A tyrosine on one of the target's helices is the landmark of this site, with an arginine, a pair of threonines and the N-terminal methionine completing a surface that is part polar and part greasy. The target is a putative endonuclease from Cyclobacteriaceae, and its partner is a 75-residue helical minibinder.

Target sequence: MKTFVYILYSEKLNRFYIGLTTLSVEERIENHLKKKYAKLNFTQKADDWKLYLSFEVLNYSQGRQLELFIKRMKSSKFIKSLKEDKVKYESILNKFKSF

Starting binder sequence: SQAEQAERLRQRFKAQLNRMINALEAGPVTPAAMDRIMRKMKSFLKRLAKTNDLDEMRRLMRDLIAEIKDILANQ

Predicted starting complex, target first:
Amino acid sequence: MKTFVYILYSEKLNRFYIGLTTLSVEERIENHLKKKYAKLNFTQKADDWKLYLSFEVLNYSQGRQLELFIKRMKSSKFIKSLKEDKVKYESILNKFKSF
Amino acid sequence: SQAEQAERLRQRFKAQLNRMINALEAGPVTPAAMDRIMRKMKSFLKRLAKTNDLDEMRRLMRDLIAEIKDILANQ
């Protein structure tokens, strides 16, 4: 079983969503699009969510730390830079993948 | 055959685990509790793969469910 921090993007909303799962990321995207989550889940506001980026993490505890770090940046520019800059992507991943 | 029945039961239990994970991730389970639950599920899957005894397989699932309930009660 693998654990992922995943980032979705909606063109309709021009917004990112950040989640954490041990299920396949594809299954999580399908669940968001089928509206299987409670109405409080922000992803229910659109039907065009696509995978933008993912990080494989060691467990939920590390994944939660990475998720909170990215959310605290509150910056779409920062999220885009993680996809466009492999060095930055790896630096962030290594920060939260240590034992 | 017993081996065929055991393989069908393993697949049903694996599907049940996926449904349980989905429900747990949607609920108020702490990351630490999730990590403990995942360790128990991995141990269960390892034991499940080592037996074709259907009664043992069902006992393993009952024990897993009890362990998860205990983890959730103490989180």

The structures and binding outcomes described here all come from computation, and none is measured.

That tyrosine is the target's Tyr60. In the starting complex, the binder's second helix sets Pro31, Met34, Asp35 and Met38 against it, while the first helix presents Asn18, Ile21 and Asn22 to the target's Leu23 and reaches Tyr60 with Glu25. A script chooses the mutations, all in the binder, and each variant is built on and compared with the incumbent, the best design so far.

The first variant carries p.Glu25Asp, p.Pro31Arg and p.Lys42His. Glu25 hydrogen-bonds to the target's Thr21, Tyr60 and Thr22 backbone and forms a salt bridge with Arg28. Pro31 rests on the target's Tyr60 and Arg64, and Lys42 grazes its Met1. Predicted binding is far weaker, with no reliable placement of the binder. Aspartate keeps the charge but may fall short of those partners, and the new arginine could repel the target's Arg64.

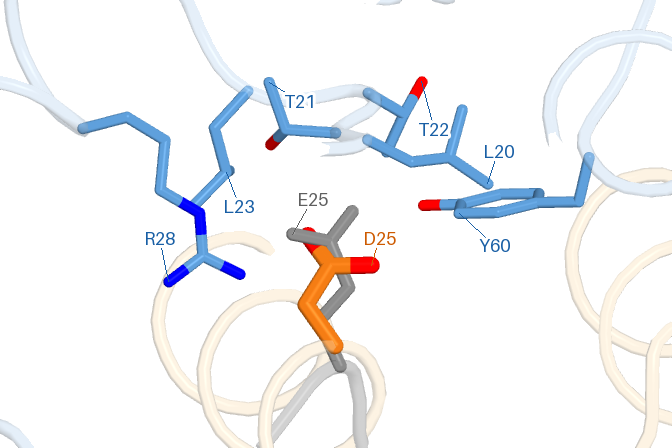
Close-up of p.Glu25Asp, overlaid on the incumbent's pose near Thr21, Arg28 and Tyr60, with the old side chain gray, the new one orange and target residues blue. These views use one predicted model apiece and draw its polar contacts as dashes; the description keeps to bonds found in a majority of the models.

Next come p.Leu17Tyr, p.Asn22Gly and p.Asp35Arg. Leu17 brushes the target's Met1, Asn22 meets its Leu23 and hydrogen-bonds to Arg28, and Asp35 bonds to its Ser61 side chain and the backbone of Tyr60 and Ser61. The variant ranks far lower and finds no settled position. Arginine cannot accept hydrogen bonds as a carboxylate does, and glycine may loosen the helix.

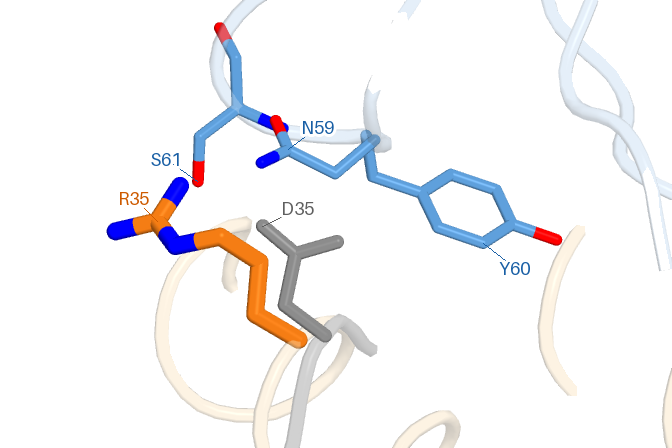
p.Asp35Arg, overlaid beside the target's Asn59, Tyr60 and Ser61.

With p.Glu25Ile, p.Lys42Ser and p.Leu45Val, the changes fall on the hydrogen-bonding glutamate and two residues that skim the target's Met1. The set is predicted to be strongly deleterious, leaving the binding geometry uncertain. Isoleucine would offer nothing to the polar groups that Glu25 satisfies.

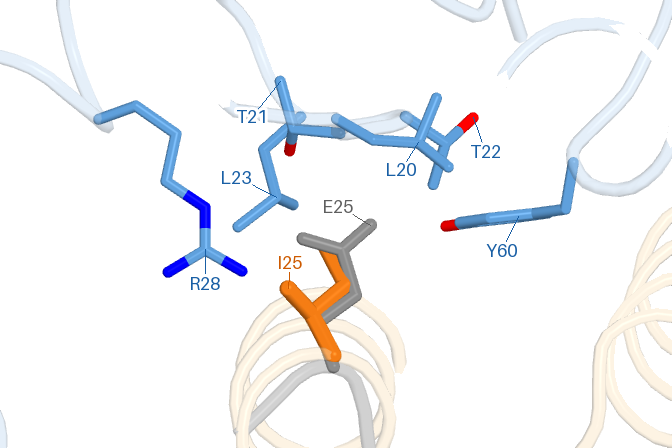
p.Glu25Ile, overlaid near the target's Thr21, Thr22, Arg28 and Tyr60.

Another variant combines p.Ile21Val, p.Pro31Phe and p.Met38Leu. Ile21 lies against the target's Met1, Thr22 and Leu23, Pro31 against Tyr60 and Arg64, and Met38 against Met1, Thr22 and Tyr60. It is predicted to bind much worse, and no dependable complex emerges. All three positions stay nonpolar, which points to shape, perhaps a phenyl ring too large for the proline's place.

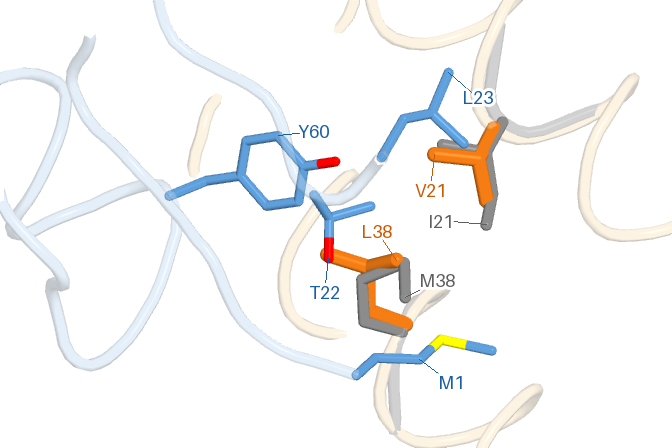
p.Met38Leu and p.Ile21Val, overlaid against the target's Met1, Thr22, Leu23 and Tyr60.

The mutations p.Ile21Asn, p.Asn22Leu and p.Asp35Ala replace a nonpolar contact with the target's Leu23 and the side chains that bond to its Arg28 and Ser61. The result ranks far lower, without a clear docking position. A greasy contact turns polar while two polar ones turn greasy, and any of these mismatches could be responsible.

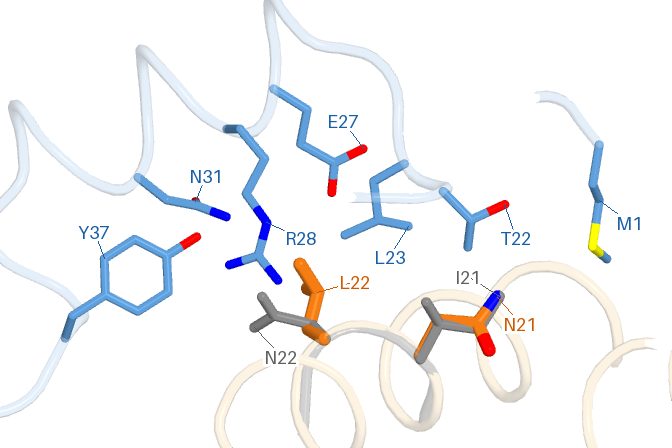
p.Asn22Leu and p.Ile21Asn, overlaid near the target's Thr22, Leu23 and Arg28.

In p.Glu25Asp, p.Pro31Gln and p.Met38Ser, all three original residues touch the target's Tyr60. Predicted binding is much weaker, and the arrangement of the chains is unresolved. Besides shortening the acid, this variant probably strips nonpolar cover from the ring.

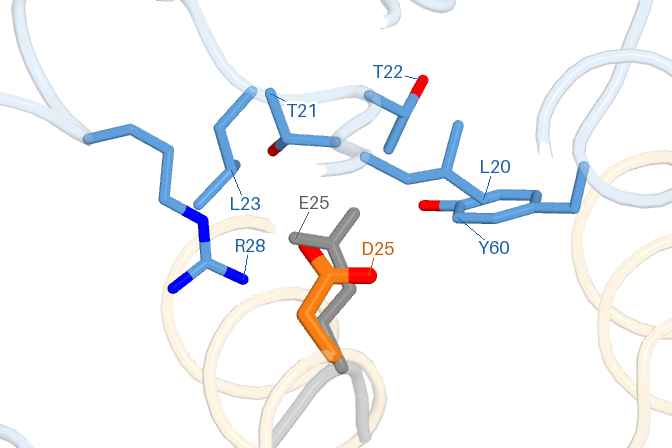
p.Glu25Asp, overlaid among the target's Thr21, Thr22, Arg28 and Tyr60.

The following variant has p.Arg10Lys, p.Asn22Asp and p.Met34Phe. Arg10 makes no lasting contact, Asn22 bonds to the target's Arg28, and Met34 leans on its Tyr60. The combination is predicted to be highly deleterious and yields no trustworthy structure. An acid should suit a neighboring arginine, so suspicion falls more on the rigid phenylalanine, though its effect is not isolated.

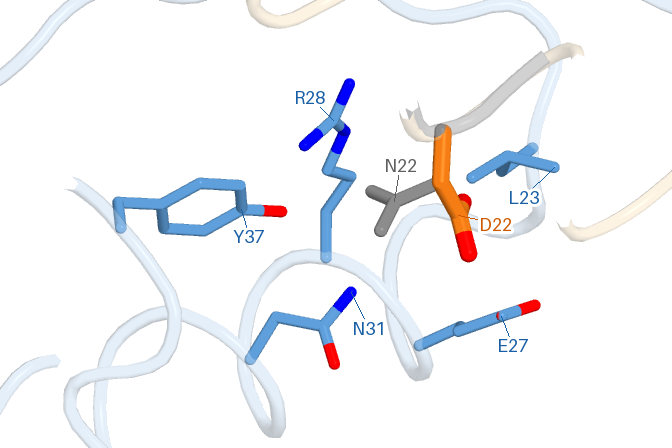
p.Asn22Asp, overlaid near the target's Leu23, Arg28, Asn31 and Tyr37.

On the second helix, p.Met34Ala, p.Asp35Tyr and p.Lys42Leu alter two neighbors of the target's Tyr60 and a marginal contact with its Met1. This design ranks much lower, with its placement in doubt. Alanine may leave a gap beside the ring, and tyrosine is unlikely to reproduce the aspartate's compact hydrogen bonds.

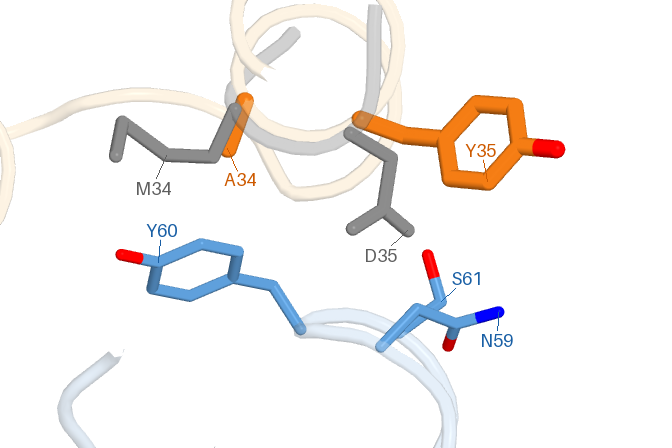
p.Asp35Tyr and p.Met34Ala, overlaid by the target's Asn59, Tyr60 and Ser61.

Then p.Asn22Asp, p.Pro31Glu and p.Met34Phe change a partner of the target's Arg28 and two residues resting on its Tyr60. The variant is predicted to bind far worse, and no convincing complex forms. The glutamate could in principle pair with the target's Arg64, but crowding around Tyr60 may outweigh any attraction.

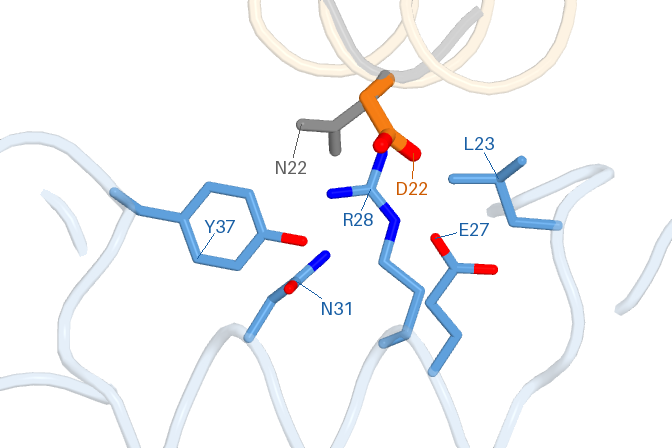
p.Asn22Asp, overlaid beside the target's Glu27, Arg28, Asn31 and Tyr37.

A further variant brings p.Asn22Asp, p.Ala26Ser and p.Met41Arg. Asn22 touches the target's Leu23 and Arg28, Ala26 has no persistent partner, and Met41 only skirts its Met1. The set is predicted to be beneficial and becomes the incumbent.

Asp22 now forms a salt bridge with the target's Arg28 and hydrogen-bonds to its Asn31 and Tyr37. Ser26 also bonds to Arg28 and lies against Tyr37, while Arg41 and Leu45 settle on the target's Met1. Glu25 trades its bond to the target's Tyr60 for another to Thr22, and Ile21 withdraws from Met1 and Thr22. The richer polar network plausibly explains the gain, although no single mutation can claim it. Aspartate is evidently acceptable here, which suggests that its earlier companions were the trouble.

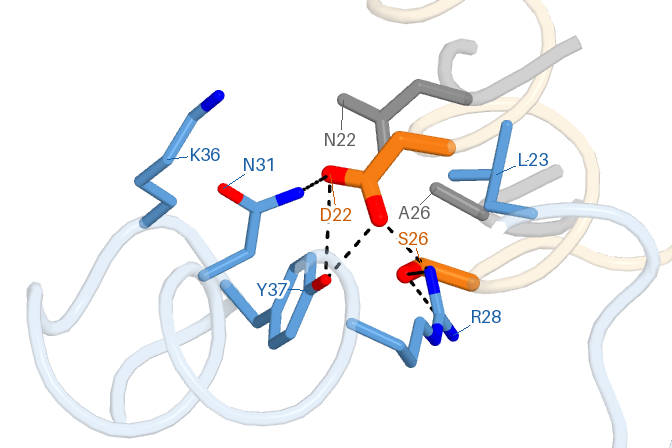
p.Asn22Asp and p.Ala26Ser with the target's Leu23, Arg28, Asn31 and Tyr37.

On this background, p.Asp22Trp, p.Pro31Glu and p.Arg41His replace the acid paired with the target's Arg28, the proline on its Tyr60, Ser61 and Arg64, and the arginine on its Met1. Predicted binding is far weaker, with no well-defined fit. A bulky indole cannot make the salt bridge and probably disrupts the surrounding bonds.

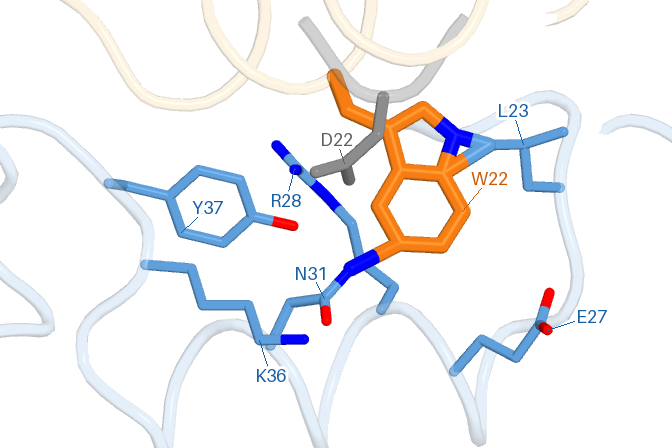
p.Asp22Trp near the target's Leu23, Arg28, Asn31 and Tyr37.

The mutations p.Arg19Asn, p.Glu25Arg and p.Met38Phe affect a residue without stable contacts, the glutamate bonded to the target's Thr21, Thr22 and Arg28, and a methionine on its Thr22. The variant ranks far lower and cannot be positioned reliably. Reversing the charge next to Arg28 is a likely cause.

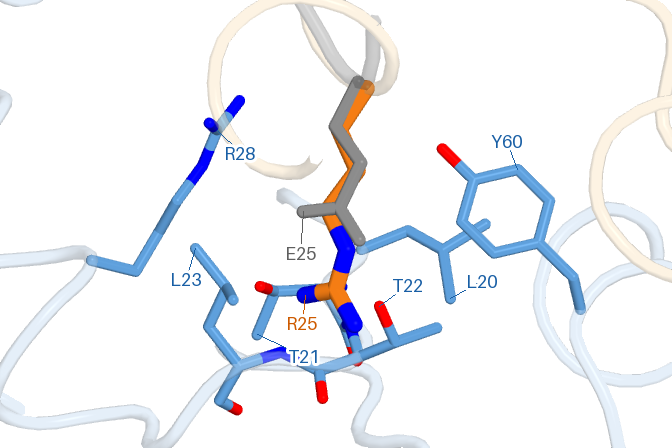
p.Glu25Arg, overlaid near the target's Thr21, Thr22, Arg28 and Tyr60.

Next are p.Asn18Ile, p.Ser26Leu and p.Met34Ile. Asn18 rests on the target's Leu23, Ser26 bonds to its Arg28, and Met34 touches its Tyr60. This variant is predicted to bind much worse. Ile18 only grazes the target's Leu23 and Glu27, Leu26 lies on its Arg28 and Tyr37 without the hydrogen bond, and Ile34 still meets Tyr60. The lost bond may matter, as may two branched isoleucines in helices, but the contacts do not fully explain so large a drop.

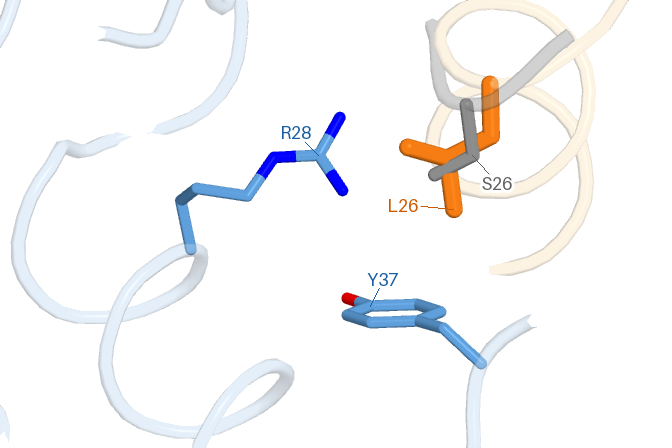
p.Ser26Leu with the target's Arg28 and Tyr37.

In p.Ser26Leu, p.Met34Phe and p.Arg41Ser, the original side chains meet the target's Arg28 and Tyr37, its Tyr60 and its Met1, respectively. The predicted effect is strongly deleterious, and the binder's location is uncertain. Two mutations recur from low-ranking variants, and serine is probably too short to cover Met1.

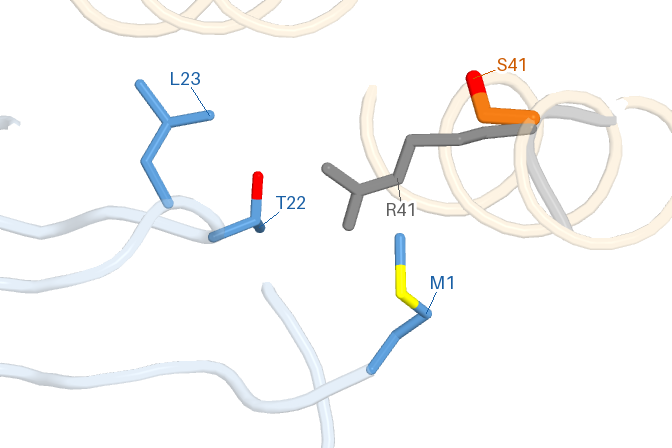
p.Arg41Ser, overlaid near the target's Met1, Thr22 and Leu23.

The set p.Glu25Tyr, p.Ser26Thr and p.Pro31Asn changes two partners of the target's Arg28 and the proline beside its Arg64. It ranks much lower, with no credible binding mode. Threonine retains a hydroxyl, so exchanging the carboxylate for a large ring seems the harsher change.

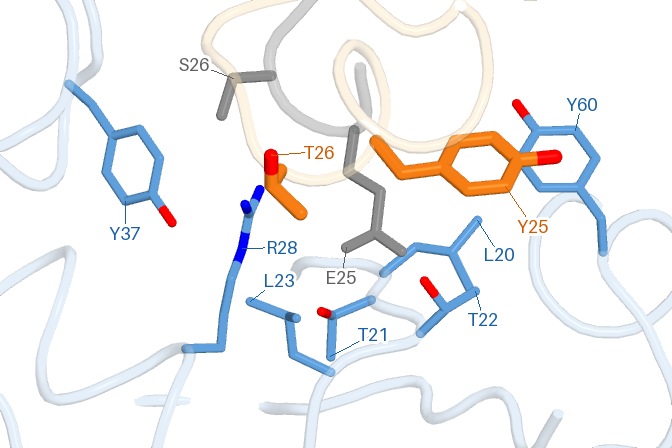
p.Glu25Tyr and p.Ser26Thr among the target's Thr21, Arg28, Tyr37 and Tyr60.

With p.Glu25Ala, p.Arg41Phe and p.Leu45Met, the mutations reach the glutamate bonded to the target's threonines and two residues on its Met1. Predicted binding is much weaker, and the complex is poorly defined. Phenylalanine and methionine could suit Met1, but apparently nothing offsets the missing hydrogen bonds.

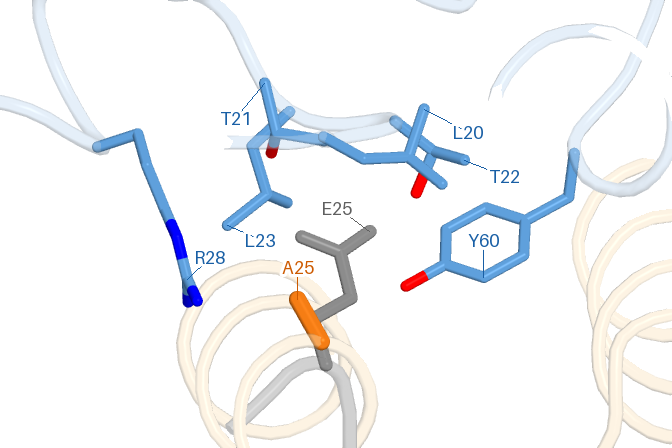
p.Glu25Ala, overlaid near the target's Thr21, Thr22, Arg28 and Tyr60.

Another variant joins p.Pro31Ala, p.Lys42Met and p.Leu45Tyr. Pro31 sits on the target's Tyr60, Ser61 and Arg64, Lys42 has no steady partner, and Leu45 touches its Met1. The design is predicted to bind better and takes over as incumbent.

Ala31 keeps the proline's contacts, consistent with a space that suits small residues. Met42 and Tyr45 both lie against the target's Met1, and Met38 returns to it. Flexible methionines and an aromatic ring make a good nonpolar enclosure for a thioether, so this cluster may drive the gain, though the three mutations are not separated.

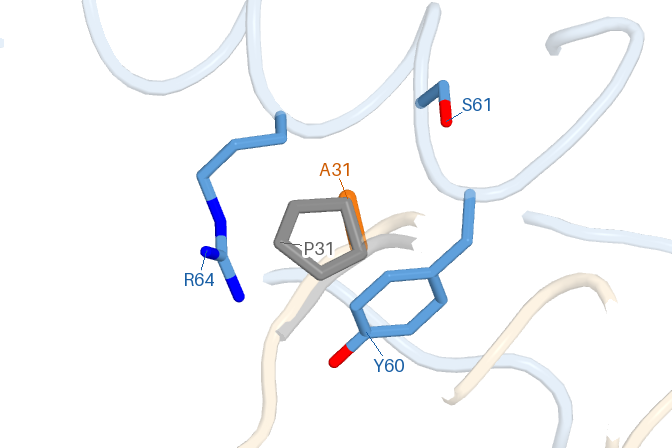
p.Pro31Ala with the target's Tyr60, Ser61 and Arg64.

From there, p.Met34Leu, p.Arg41Lys and p.Met42Lys replace a contact with the target's Tyr60 and two with its Met1. In this incumbent, Arg41 also hydrogen-bonds to the target's Thr22. The variant ranks lower. Leu34 still touches Tyr60, but neither lysine holds on to the target, and Tyr45 loses Met1. The cluster's unravelling seems to outweigh new contacts from Glu25 and Met38 to the target's Tyr60.

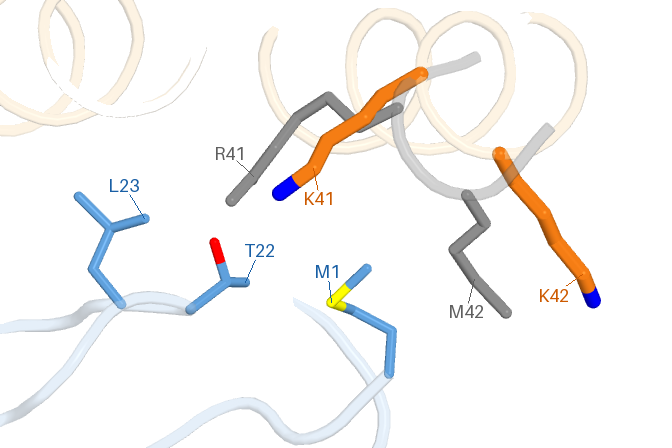
p.Arg41Lys and p.Met42Lys near the target's Met1, Thr22 and Leu23.

The mutations p.Asp22Gln, p.Glu25Gln and p.Ala31Pro alter the acid paired with the target's Arg28, the acid bonded to its threonines, and the alanine on its Tyr60. The combination is predicted to be strongly deleterious, giving no secure placement. Proline served in earlier incumbents, so neutralizing both acids is the likelier cause.

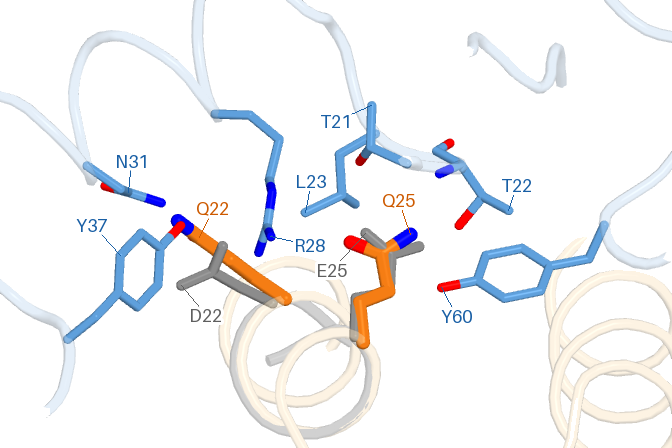
p.Glu25Gln and p.Asp22Gln, overlaid near the target's Thr21, Thr22, Arg28 and Tyr37.

The best design overall carries p.Asn22Asp, p.Ala26Ser, p.Pro31Ala, p.Met41Arg, p.Lys42Met and p.Leu45Tyr. It is predicted to bind far better than the starting design, and its interface is modelled with confidence.

Final binder sequence: SQAEQAERLRQRFKAQLNRMIDALESGPVTAAAMDRIMRKRMSFYKRLAKTNDLDEMRRLMRDLIAEIKDILANQ

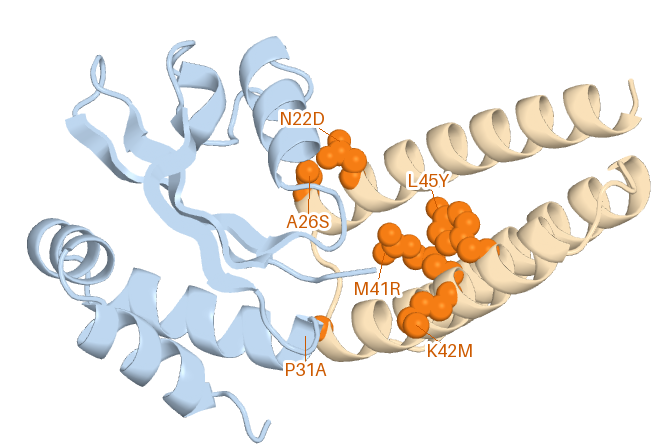
The whole final complex, with the target pale blue, the binder pale orange and side chains that differ from the start as orange spheres.

The predictions favor a binder that serves three patches, with the caution that every mutation is tested in company. Facing the target's Arg28, Asn31 and Tyr37, they favor aspartate at binder position 22 and a small hydroxyl at 26. Glu25 supplies a long acid for the target's Thr21 and Thr22, and every variant replacing it ranks far lower. The binder's Asn18 and Ile21 cover the adjacent Leu23.

Around the target's Tyr60, the preferred binder residues are a small one at 31, a flexible methionine at 34 and Asp35 for hydrogen bonds to the backbone and Ser61. Around the target's Met1, they are Met38, Met42 and Tyr45, with Arg41 adding both packing and a bond to Thr22. The predictions argue against removing or reversing the acidic charges, placing large side chains at 31 or phenylalanine at 34, and substituting lysines at 41 and 42.